Antibody substitutions against an ASCH domain-containing protein

A loop lysine stands out on the target, an ASCH domain-containing protein from Acidimicrobiales: the starting antibody Fv meets it with both chains, pairing with its charge and its backbone. All structures and binding outcomes here are computed, not measured.

Target: MTIDAVRDQTKTVTRRKVGSWESLKPGDRLTLIEKGMGLPKGAKQVVICEVEVVDVRVEPLSRITEAECAAEGFPQYTPFEFAAFWMAGHGYALPADERAVNRVLCRRIEWRYLDGEPS

Starting Fv: VH: QVQLLESGGKLVKPGGSLRLSCAASGFFIRMYDMIWIRQAPGKGLEWISYIMAKDGYTIYADSLMGRFTISRDNAKNSLYLQMNSLRTEDTAVYYCARDDFILIILPGDSDVENHWGQGTLVTVSS VL: DIVMTQSPLSLPVTPGEPASISCRSSQSVVNDNGVSLLEWYLQKPGQSPQLLIYLVSFRASGVPDRFSGSGSGTDFTLKISRVEAEDAGVYYCMQDVQAPFTFGGGTKVEIK

Predicted starting complex, target first:
């Protein structure tokens, strides 16, 4: 879903449920792994990269903007479409309207890509 | 919340055709990769086909020999499997599943899950 | 195709006792970053399969911590520290490093 955005380094933000990633802080390193369910026969998975966390905060899911949809790796989604997608992937009912999105908190994690540095 | 409900499984004769449906609720099918998996009676699981959310790219197990087609209808929020030239070895319970984990973040990504339907039985017999 | 071989095929267990299931692949399931792409599923009687473990050792959402996975390369193990009645069913390993994605033949865990 976001693999192309990881490859071209346009994905810089992800959102997780509150309660996960509690100890994560700026300066921490994360490894991004592509799970390759859609790969051609015999192809190896796309190379995983390492990133450095630059910001972590809890915020309402509704604060996502069109620009941040692109930073999430979904430039084709409106903020409401992204919120519906996120909620369905995290155990929430589909939102009836934007007010339902306002009631959902998420942990927003932002990173920068490490320029070829091995860990 | 998330539910997948397969339908359309029935008795068909060898050489026949059948279309299975998978009705999705609790999410928009256009936003997720979707999978068909089958299980012959008393046997293990076999992955058979995949459709990507992003561009509709489809993948099939080689064992199907081009006889099956995966598709979706975003307006009906449904996934389909068109099965042609059916053989007795295609007898199985057919499951649809939603694939939730394409990008995994280490360490500590604990929110991964997937969802399967209850299955629909296809019997291919003279 | 990568062949996944499980043992044992059948595993009767007394409630409260540990259980261990082996999975071996015919080829490496390690990706370019050294990560083994190996999953475990449970199919309880009369139910569809459910994900237990991904990336060898990470528990899926809602999976109790009595389930643990280990291994690398071609040799993998699922352990249940104390089997409960609701753990009965058929356990499958699966590789998703390359298509076609393939499942092991299954291990039937029976509660005595």
């Amino acid at each position: 879903m976001t693999i192309d955005a990881v490859r071209d380094q346009t994905k810089t933000v992800t959102r997780r449920k509150v309660g996960s990633w509690e100890s994560l802080k700026p300066g921490d390193r994360l490894t991004l792994i592509e799970k390759g369910m859609g790969l051609p026969k015999g192809a190896k998975q796309v190379v995983i990269c390492e990133v450095e966390v630059v910001d972590v905060r809890v915020e309402p899911l509704s604060r996502i903007t069109e620009a941040e949809c692109a930073a999430e790796g979904f430039p084709q989604y409106t903020p409401f479409e992204f919120a519906a997608f996120w909620m369905a992937g995290h155990g929430y009912a589909l939102p009836a309207d934007e007010r339902a999105v306002n009631r959902v908190l998420c942990r927003r994690i932002e990173w920068r890509y490490l320029d070829g540095e091995p860990s | 919340q998330v539910q997948l409900l397969e339908s359309g499984g029935k008795l068909v004769k060898p050489g026949g055709s059948l279309r299975l449906s998978c009705a999705a609720s609790g999410f928009f099918i256009r936003m997720y990769d979707m999978i068909w998996i089958r299980q012959a009676p008393g046997k293990g699981l076999e992955w058979i086909s995949y459709i990507m959310a992003k561009d509709g790219y489809t993948i099939y197990a080689d064992s199907l020999m081009g006889r099956f087609t995966i598709s979706r209808d975003n307006a009906k929020n449904s996934l389909y499997l068109q099965m042609n030239s059916l053989r007795t070895e295609d007898t199985a319970v057919y499951y649809c599943a939603r694939d939730d984990f394409i990008l995994i973040i280490l360490p500590g990504d604990s929110d991964v899950e997937n969802h399967w339907g209850q299955g629909t039985l296809v019997t291919v017999s003279s | 195709d990568i062949v996944m071989t499980q043992s044992p095929l059948s595993l009767p267990v007394t409630p409260g006792e540990p259980a261990s299931i082996s999975c071996r692949s015919s080829q490496s399931v390690v990706n370019d970053n050294g990560v083994s792409l190996l999953e475990w599923y449970l199919q309880k009687p009369g139910q569809s399969p459910q994900l237990l473990i991904y990336l060898v050792s990470f528990r899926a959402s809602g999976v109790p911590d009595r389930f643990s996975g280990s291994g690398s390369g071609t040799d993998f193990t699922l352990k249940i520290s104390r089997v409960e009645a609701e753990d009965a069913g058929v356990y499958y390993c699966m590789q998703d490093v390359q298509a076609p994605f393939t499942f092991g033949g299954g291990t039937k865990v029976e509660i005595k």

H: and L: mark the binder's heavy and light chains, and unprefixed residues belong to the target. Numbering is sequential along each chain. Each variant is made from, and compared with, the best design so far.

Variant 1. Q: What would you expect from H:p.Glu113Gln in CDR-H3? A: Expect stronger binding, probably. The glutamate only grazes Gly89, and the glutamine finds no lasting partner. Elsewhere, packing on Gly38 is lost, so the contacts do not explain the gain. The substitution is kept.

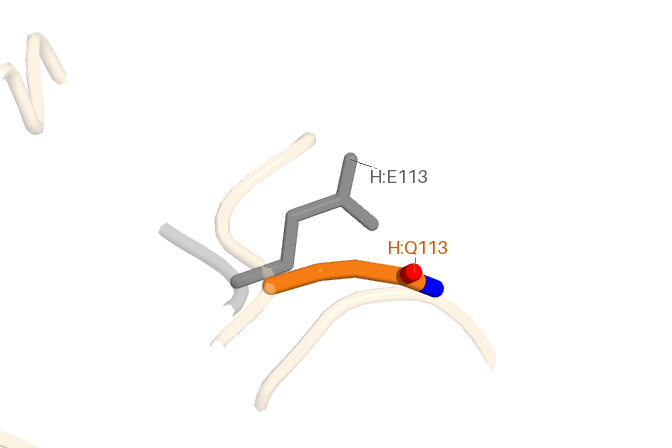
H:p.Glu113Gln, with the old binder overlaid on the new pose, the old side chain gray and the new orange; target residues, blue in close-ups, are too distant to appear. The close-ups each come from a single predicted structure, whose polar contacts are dashed; the discussion ignores those that don't recur across predictions.

Variant 2. Q: How would you rate H:p.Asp109Ser in CDR-H3? A: Most likely neutral for predicted binding. The aspartate, salt-bridged to Arg16 at the start, now merely brushes Trp21, so a serine with no stable contact probably gives up little. Aspartate stays.

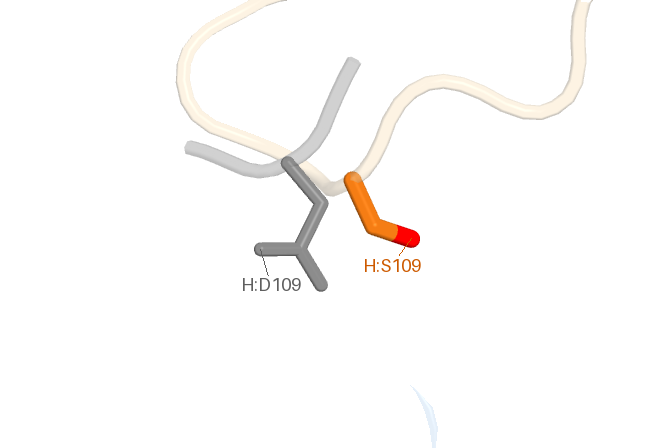
H:p.Asp109Ser, with no target residue near enough to draw.

Variant 3. Q: True or false: L:p.Leu37Tyr in CDR-L1 would boost affinity. A: True, predicted affinity rises sharply. Leucine rests against Lys44, whereas tyrosine lies against Ile33, Lys35 and Gln45 and hydrogen-bonds to the Glu34 backbone. A broad ring with a polar tip seems to suit this mix of side-chain carbon and accessible backbone. Tyrosine is carried forward.

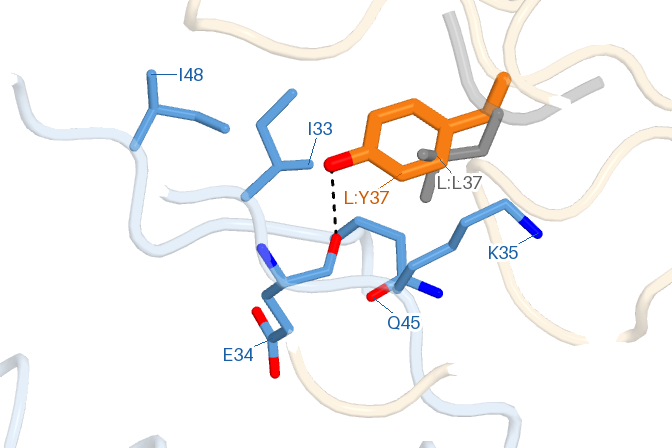
L:p.Leu37Tyr among Ile33, Glu34, Lys35 and Gln45, with the old binder overlaid on the new pose.

Variant 4. Q: What should follow from L:p.Asn31Tyr in CDR-L1? A: Expect much weaker binding. Asparagine's hydrogen bond to the Gln45 backbone gives way to packing on Val46, and H:Tyr32 loses its bond to Phe85. The ring is probably too long to replace the compact amide. Asparagine stays.

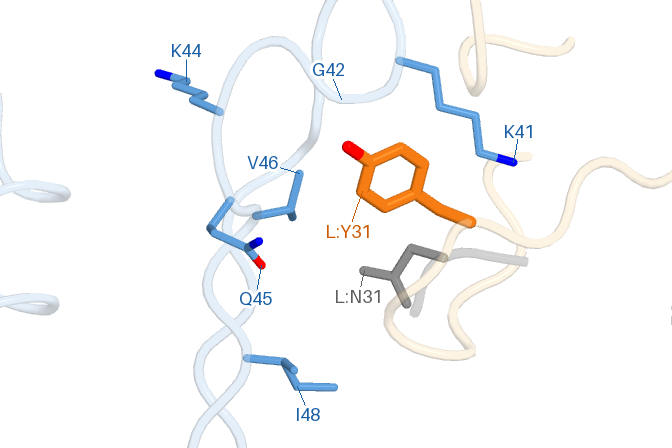
L:p.Asn31Tyr near Lys44, Gln45, Val46 and Ile48.

Variant 5. Q: How would you rate H:p.Ile102Gly and H:p.Ile105Val in CDR-H3, together with L:p.Val97Trp in CDR-L3? A: Beneficial, the prediction says. H:Gly102 gives up isoleucine's packing on Ile3 and backbone bond to Lys35, and just skims Thr2. H:Val105 leaves the largely hydrophobic patch around Trp21, Leu30 and Leu32 to pair with the Ile33 backbone and touch Lys35. L:Trp97 keeps valine's backbone bond to Gln45 and adds packing on Lys44 and Gln45. Either the rearranged heavy loop or the added ring could help, but their effects are not separated. All three are kept.

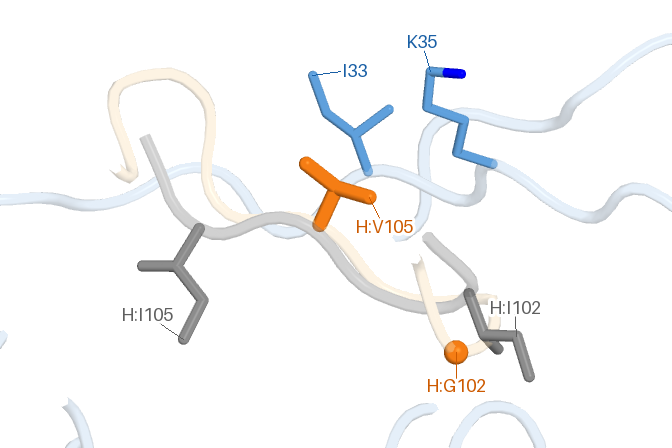
H:p.Ile105Val and H:p.Ile102Gly beside Ile33 and Lys35, with the old binder overlaid on the new pose.

Variant 6. Q: True or false: H:p.Leu106Trp in CDR-H3 would raise affinity. A: False; modelled affinity falls. Leucine contacts Trp21 and Leu30, while tryptophan retains only Trp21, and H:Asp109 loses its hydrogen bond to that residue. The rigid indole may fit this patch less closely. Leucine stays.

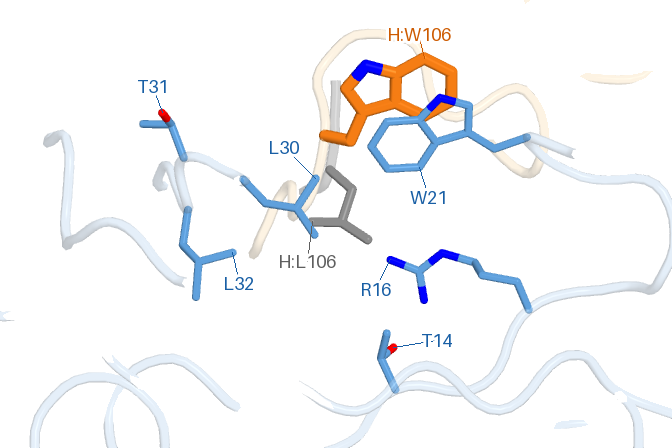
H:p.Leu106Trp near Arg16, Trp21, Leu30 and Leu32.

Variant 7. Q: What would you expect from H:p.Leu103Phe in CDR-H3? A: Expect roughly unchanged binding. Both residues hydrogen-bond to Lys35 backbone to backbone. The ring adds contact with Ile3 and Gly36, apparently to little effect, and is not adopted.

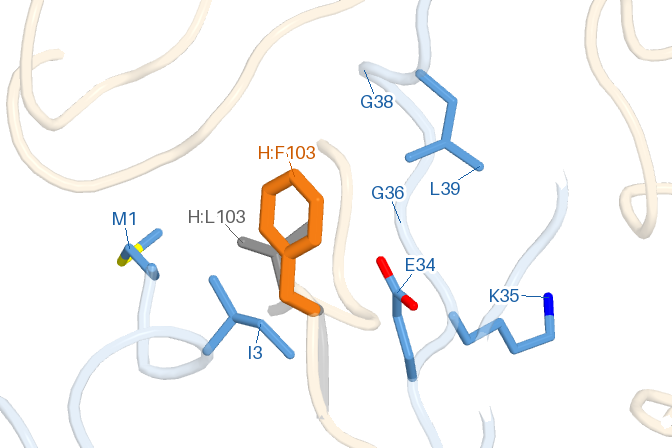
H:p.Leu103Phe beside Ile3, Lys35 and Gly36.

Variant 8. Q: How would you rate H:p.Asp99Phe, H:p.Phe101Asp and H:p.Leu103Arg together in CDR-H3? A: Very harmful to predicted binding. H:Phe99 touches Met37, as the aspartate does. H:Asp101 trades ring packing on Lys35 for a salt bridge to it, plus contact with Gly36 and Met37. H:Arg103 loses the backbone bond to Lys35 and brings positive charge close to Arg16, while L:Tyr37 slips off Lys35. Repulsion and lost packing are plausible causes, though no single substitution can be blamed. None is kept.

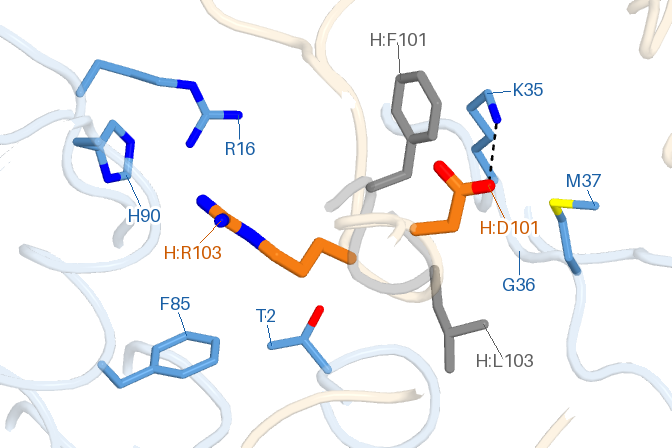
H:p.Leu103Arg and H:p.Phe101Asp with Arg16, Lys35, Gly36 and Met37.

Variant 9. Q: True or false: L:p.Tyr37Pro in CDR-L1 would boost affinity. A: False; computed affinity drops steeply. Proline hardly reaches Lys35 and forfeits tyrosine's contacts with Ile33, Glu34 and Gln45. New backbone bonds from CDR-H3 do not compensate. Like the comparison with leucine, this suggests that tyrosine's reach and hydroxyl matter, and it stays.

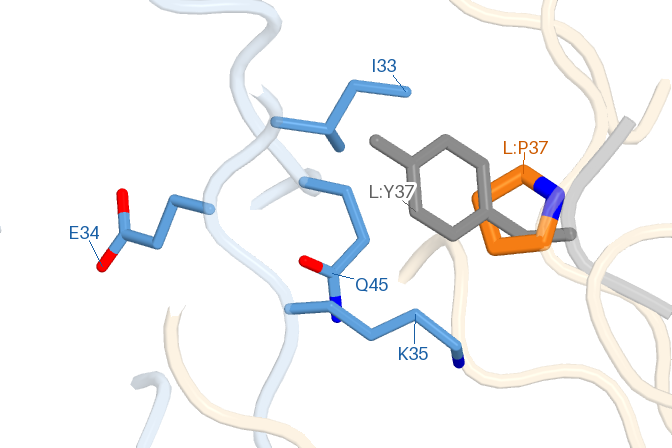
L:p.Tyr37Pro with Ile33, Glu34, Lys35 and Gln45.

Variant 10. Q: What should follow from H:p.Tyr32Asp in CDR-H1? A: Expect far weaker binding. Tyrosine leans on Phe85 and hydrogen-bonds to the backbones of Phe85 and Gly89, whereas aspartate scarcely meets Phe85. A short carboxylate presumably offers this helix neither the surface nor the hydrogen-bond donor it needs. Tyrosine stays.

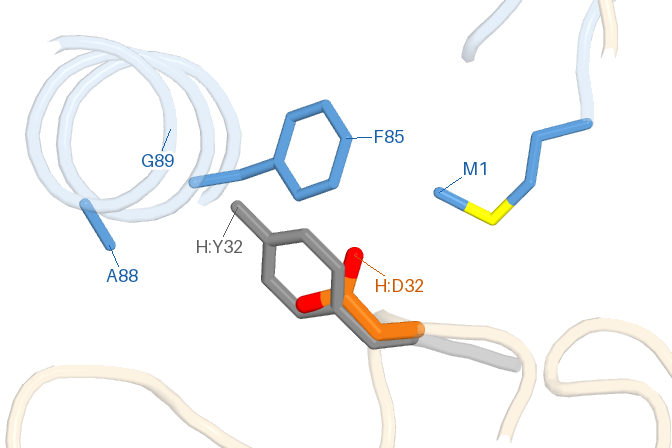
H:p.Tyr32Asp beside Phe85, Ala88 and Gly89.

Variant 11. Q: How would you rate H:p.Tyr57Lys in CDR-H2? A: Neutral, by prediction. Tyrosine only brushes Gly38, and lysine holds no lasting contact, so the new charge probably faces solvent. The substitution is set aside.

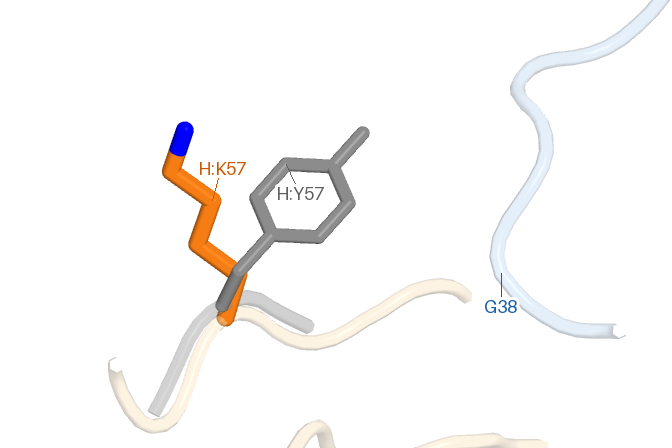
H:p.Tyr57Lys near Gly38.

Variant 12. Q: True or false: L:p.Phe101Trp in CDR-L3 would raise affinity. A: False; predicted affinity stays level. Both rings cover Met37 and Leu39. Tryptophan gains a hydrogen bond to the Met37 backbone but loses Gly36, perhaps an even trade. Phenylalanine stays.

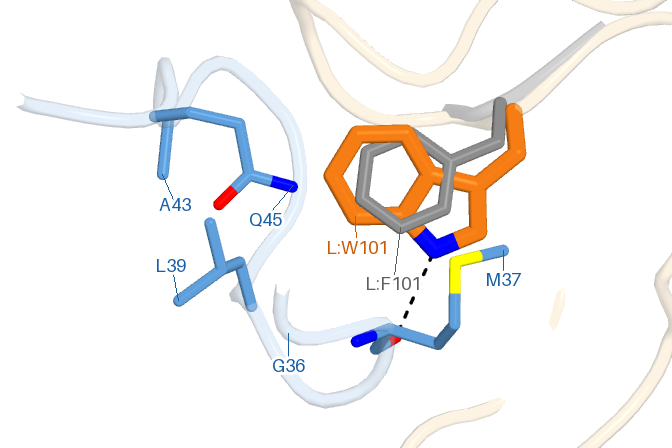
L:p.Phe101Trp with Gly36, Met37 and Leu39.

Variant 13. Q: What would you expect from H:p.Tyr50Glu in CDR-H2 with L:p.Ala99Gly and L:p.Phe101Ser in CDR-L3? A: Expect weaker binding, likely. H:Glu50 hydrogen-bonds to the Gly38 backbone but loses tyrosine's contact with Met37. L:Gly99 keeps the backbone bonds to Gly42 and Ala43 but no longer touches Leu39. L:Ser101 stays against Met37 and bonds to its backbone, releasing Gly36 and Leu39. The new polar bonds seem not to repay the lost hydrophobic packing, though each substitution's share is unknown. None is kept.

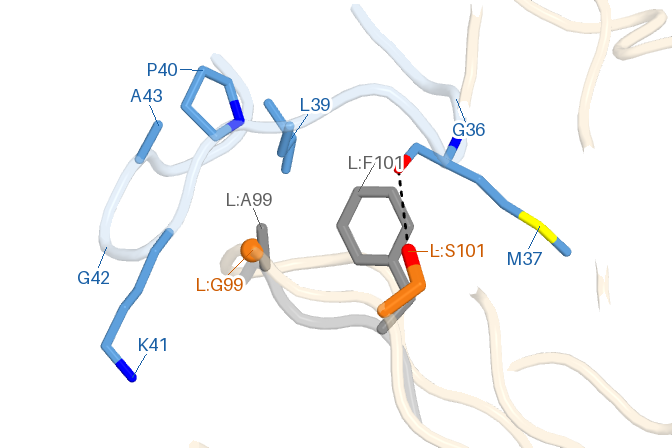
L:p.Ala99Gly and L:p.Phe101Ser along the target loop from Gly36 to Ala43.

Variant 14. Q: How would you rate H:p.Tyr57Ile in CDR-H2? A: Most likely neutral for modelled binding. The glancing contact with Gly38 disappears, and isoleucine finds no stable replacement. As with lysine, this points to a peripheral position. Tyrosine stays.

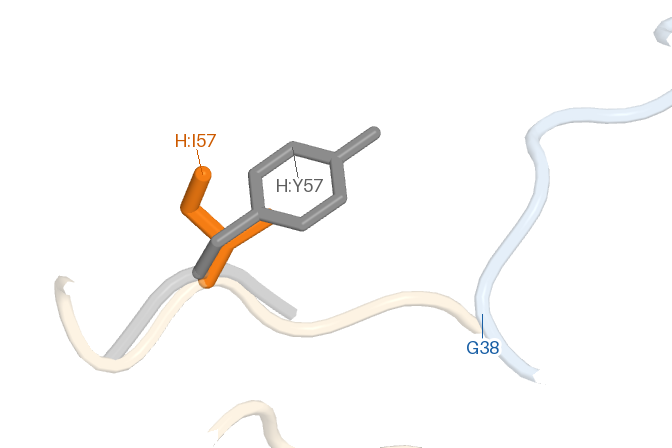
H:p.Tyr57Ile near Gly38.

Variant 15. Q: True or false: L:p.Gln98Leu in CDR-L3 would boost affinity. A: False; expected affinity is about the same. Both side chains lie against Gly42 and Lys44, suggesting that the amide is dispensable here. Glutamine stays.

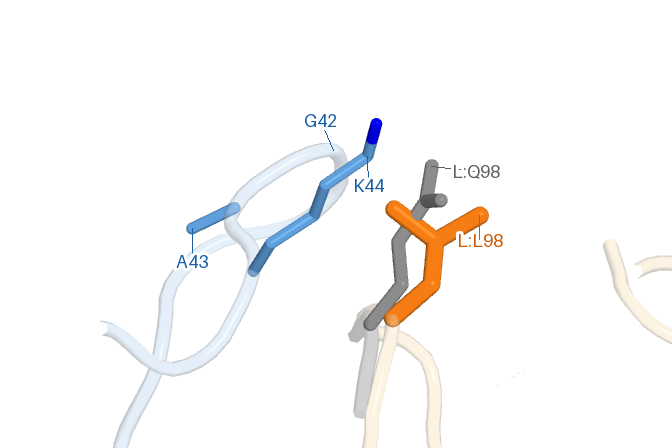
L:p.Gln98Leu beside Gly42, Ala43 and Lys44.

The best design overall is variant 5, predicted to bind far better than the start, with a confidently modelled interface. It carries H:p.Ile102Gly, H:p.Ile105Val, H:p.Glu113Gln, L:p.Leu37Tyr and L:p.Val97Trp.

Final Fv: VH: QVQLLESGGKLVKPGGSLRLSCAASGFFIRMYDMIWIRQAPGKGLEWISYIMAKDGYTIYADSLMGRFTISRDNAKNSLYLQMNSLRTEDTAVYYCARDDFGLIVLPGDSDVQNHWGQGTLVTVSS VL: DIVMTQSPLSLPVTPGEPASISCRSSQSVVNDNGVSYLEWYLQKPGQSPQLLIYLVSFRASGVPDRFSGSGSGTDFTLKISRVEAEDAGVYYCMQDWQAPFTFGGGTKVEIK

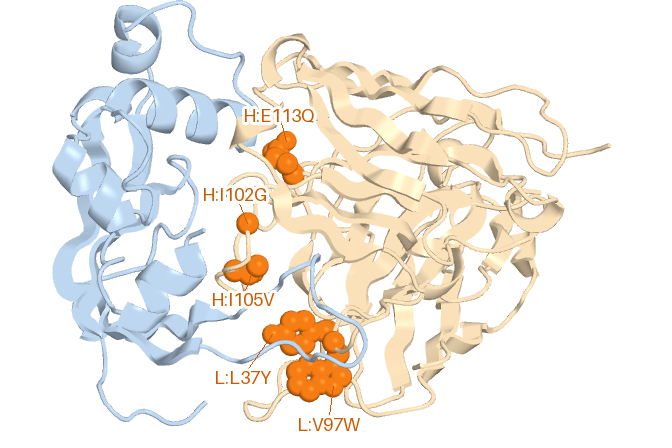
The final complex, with the target pale blue, the binder pale orange and side chains that differ from the start as orange spheres.

What does this target want? The predictions favor surrounding Lys35 with the rings of L:Tyr37 and H:Phe101 and the acids L:Glu39 and L:Asp96, although only the tyrosine is tested alone. They also favor tyrosine at H:32, reaching the helix backbone at Phe85 and Gly89, asparagine over tyrosine at L:31, and leucine over tryptophan at H:106. Met37 and Leu39 appear to prefer nonpolar cover, with either phenylalanine or tryptophan serving at L:101. H:103 keeps its backbone bond to Lys35 as leucine or phenylalanine, while H:57 and L:98 tolerate the changes tried.

Above all, the predictions advise against shortening L:Tyr37 or H:Tyr32, or placing a bulky ring at L:31. More tentatively, since the evidence comes from combined substitutions, they disfavor positive charge near Arg16 and trading hydrophobic packing for polar contacts along the loop from Lys35 to Leu39.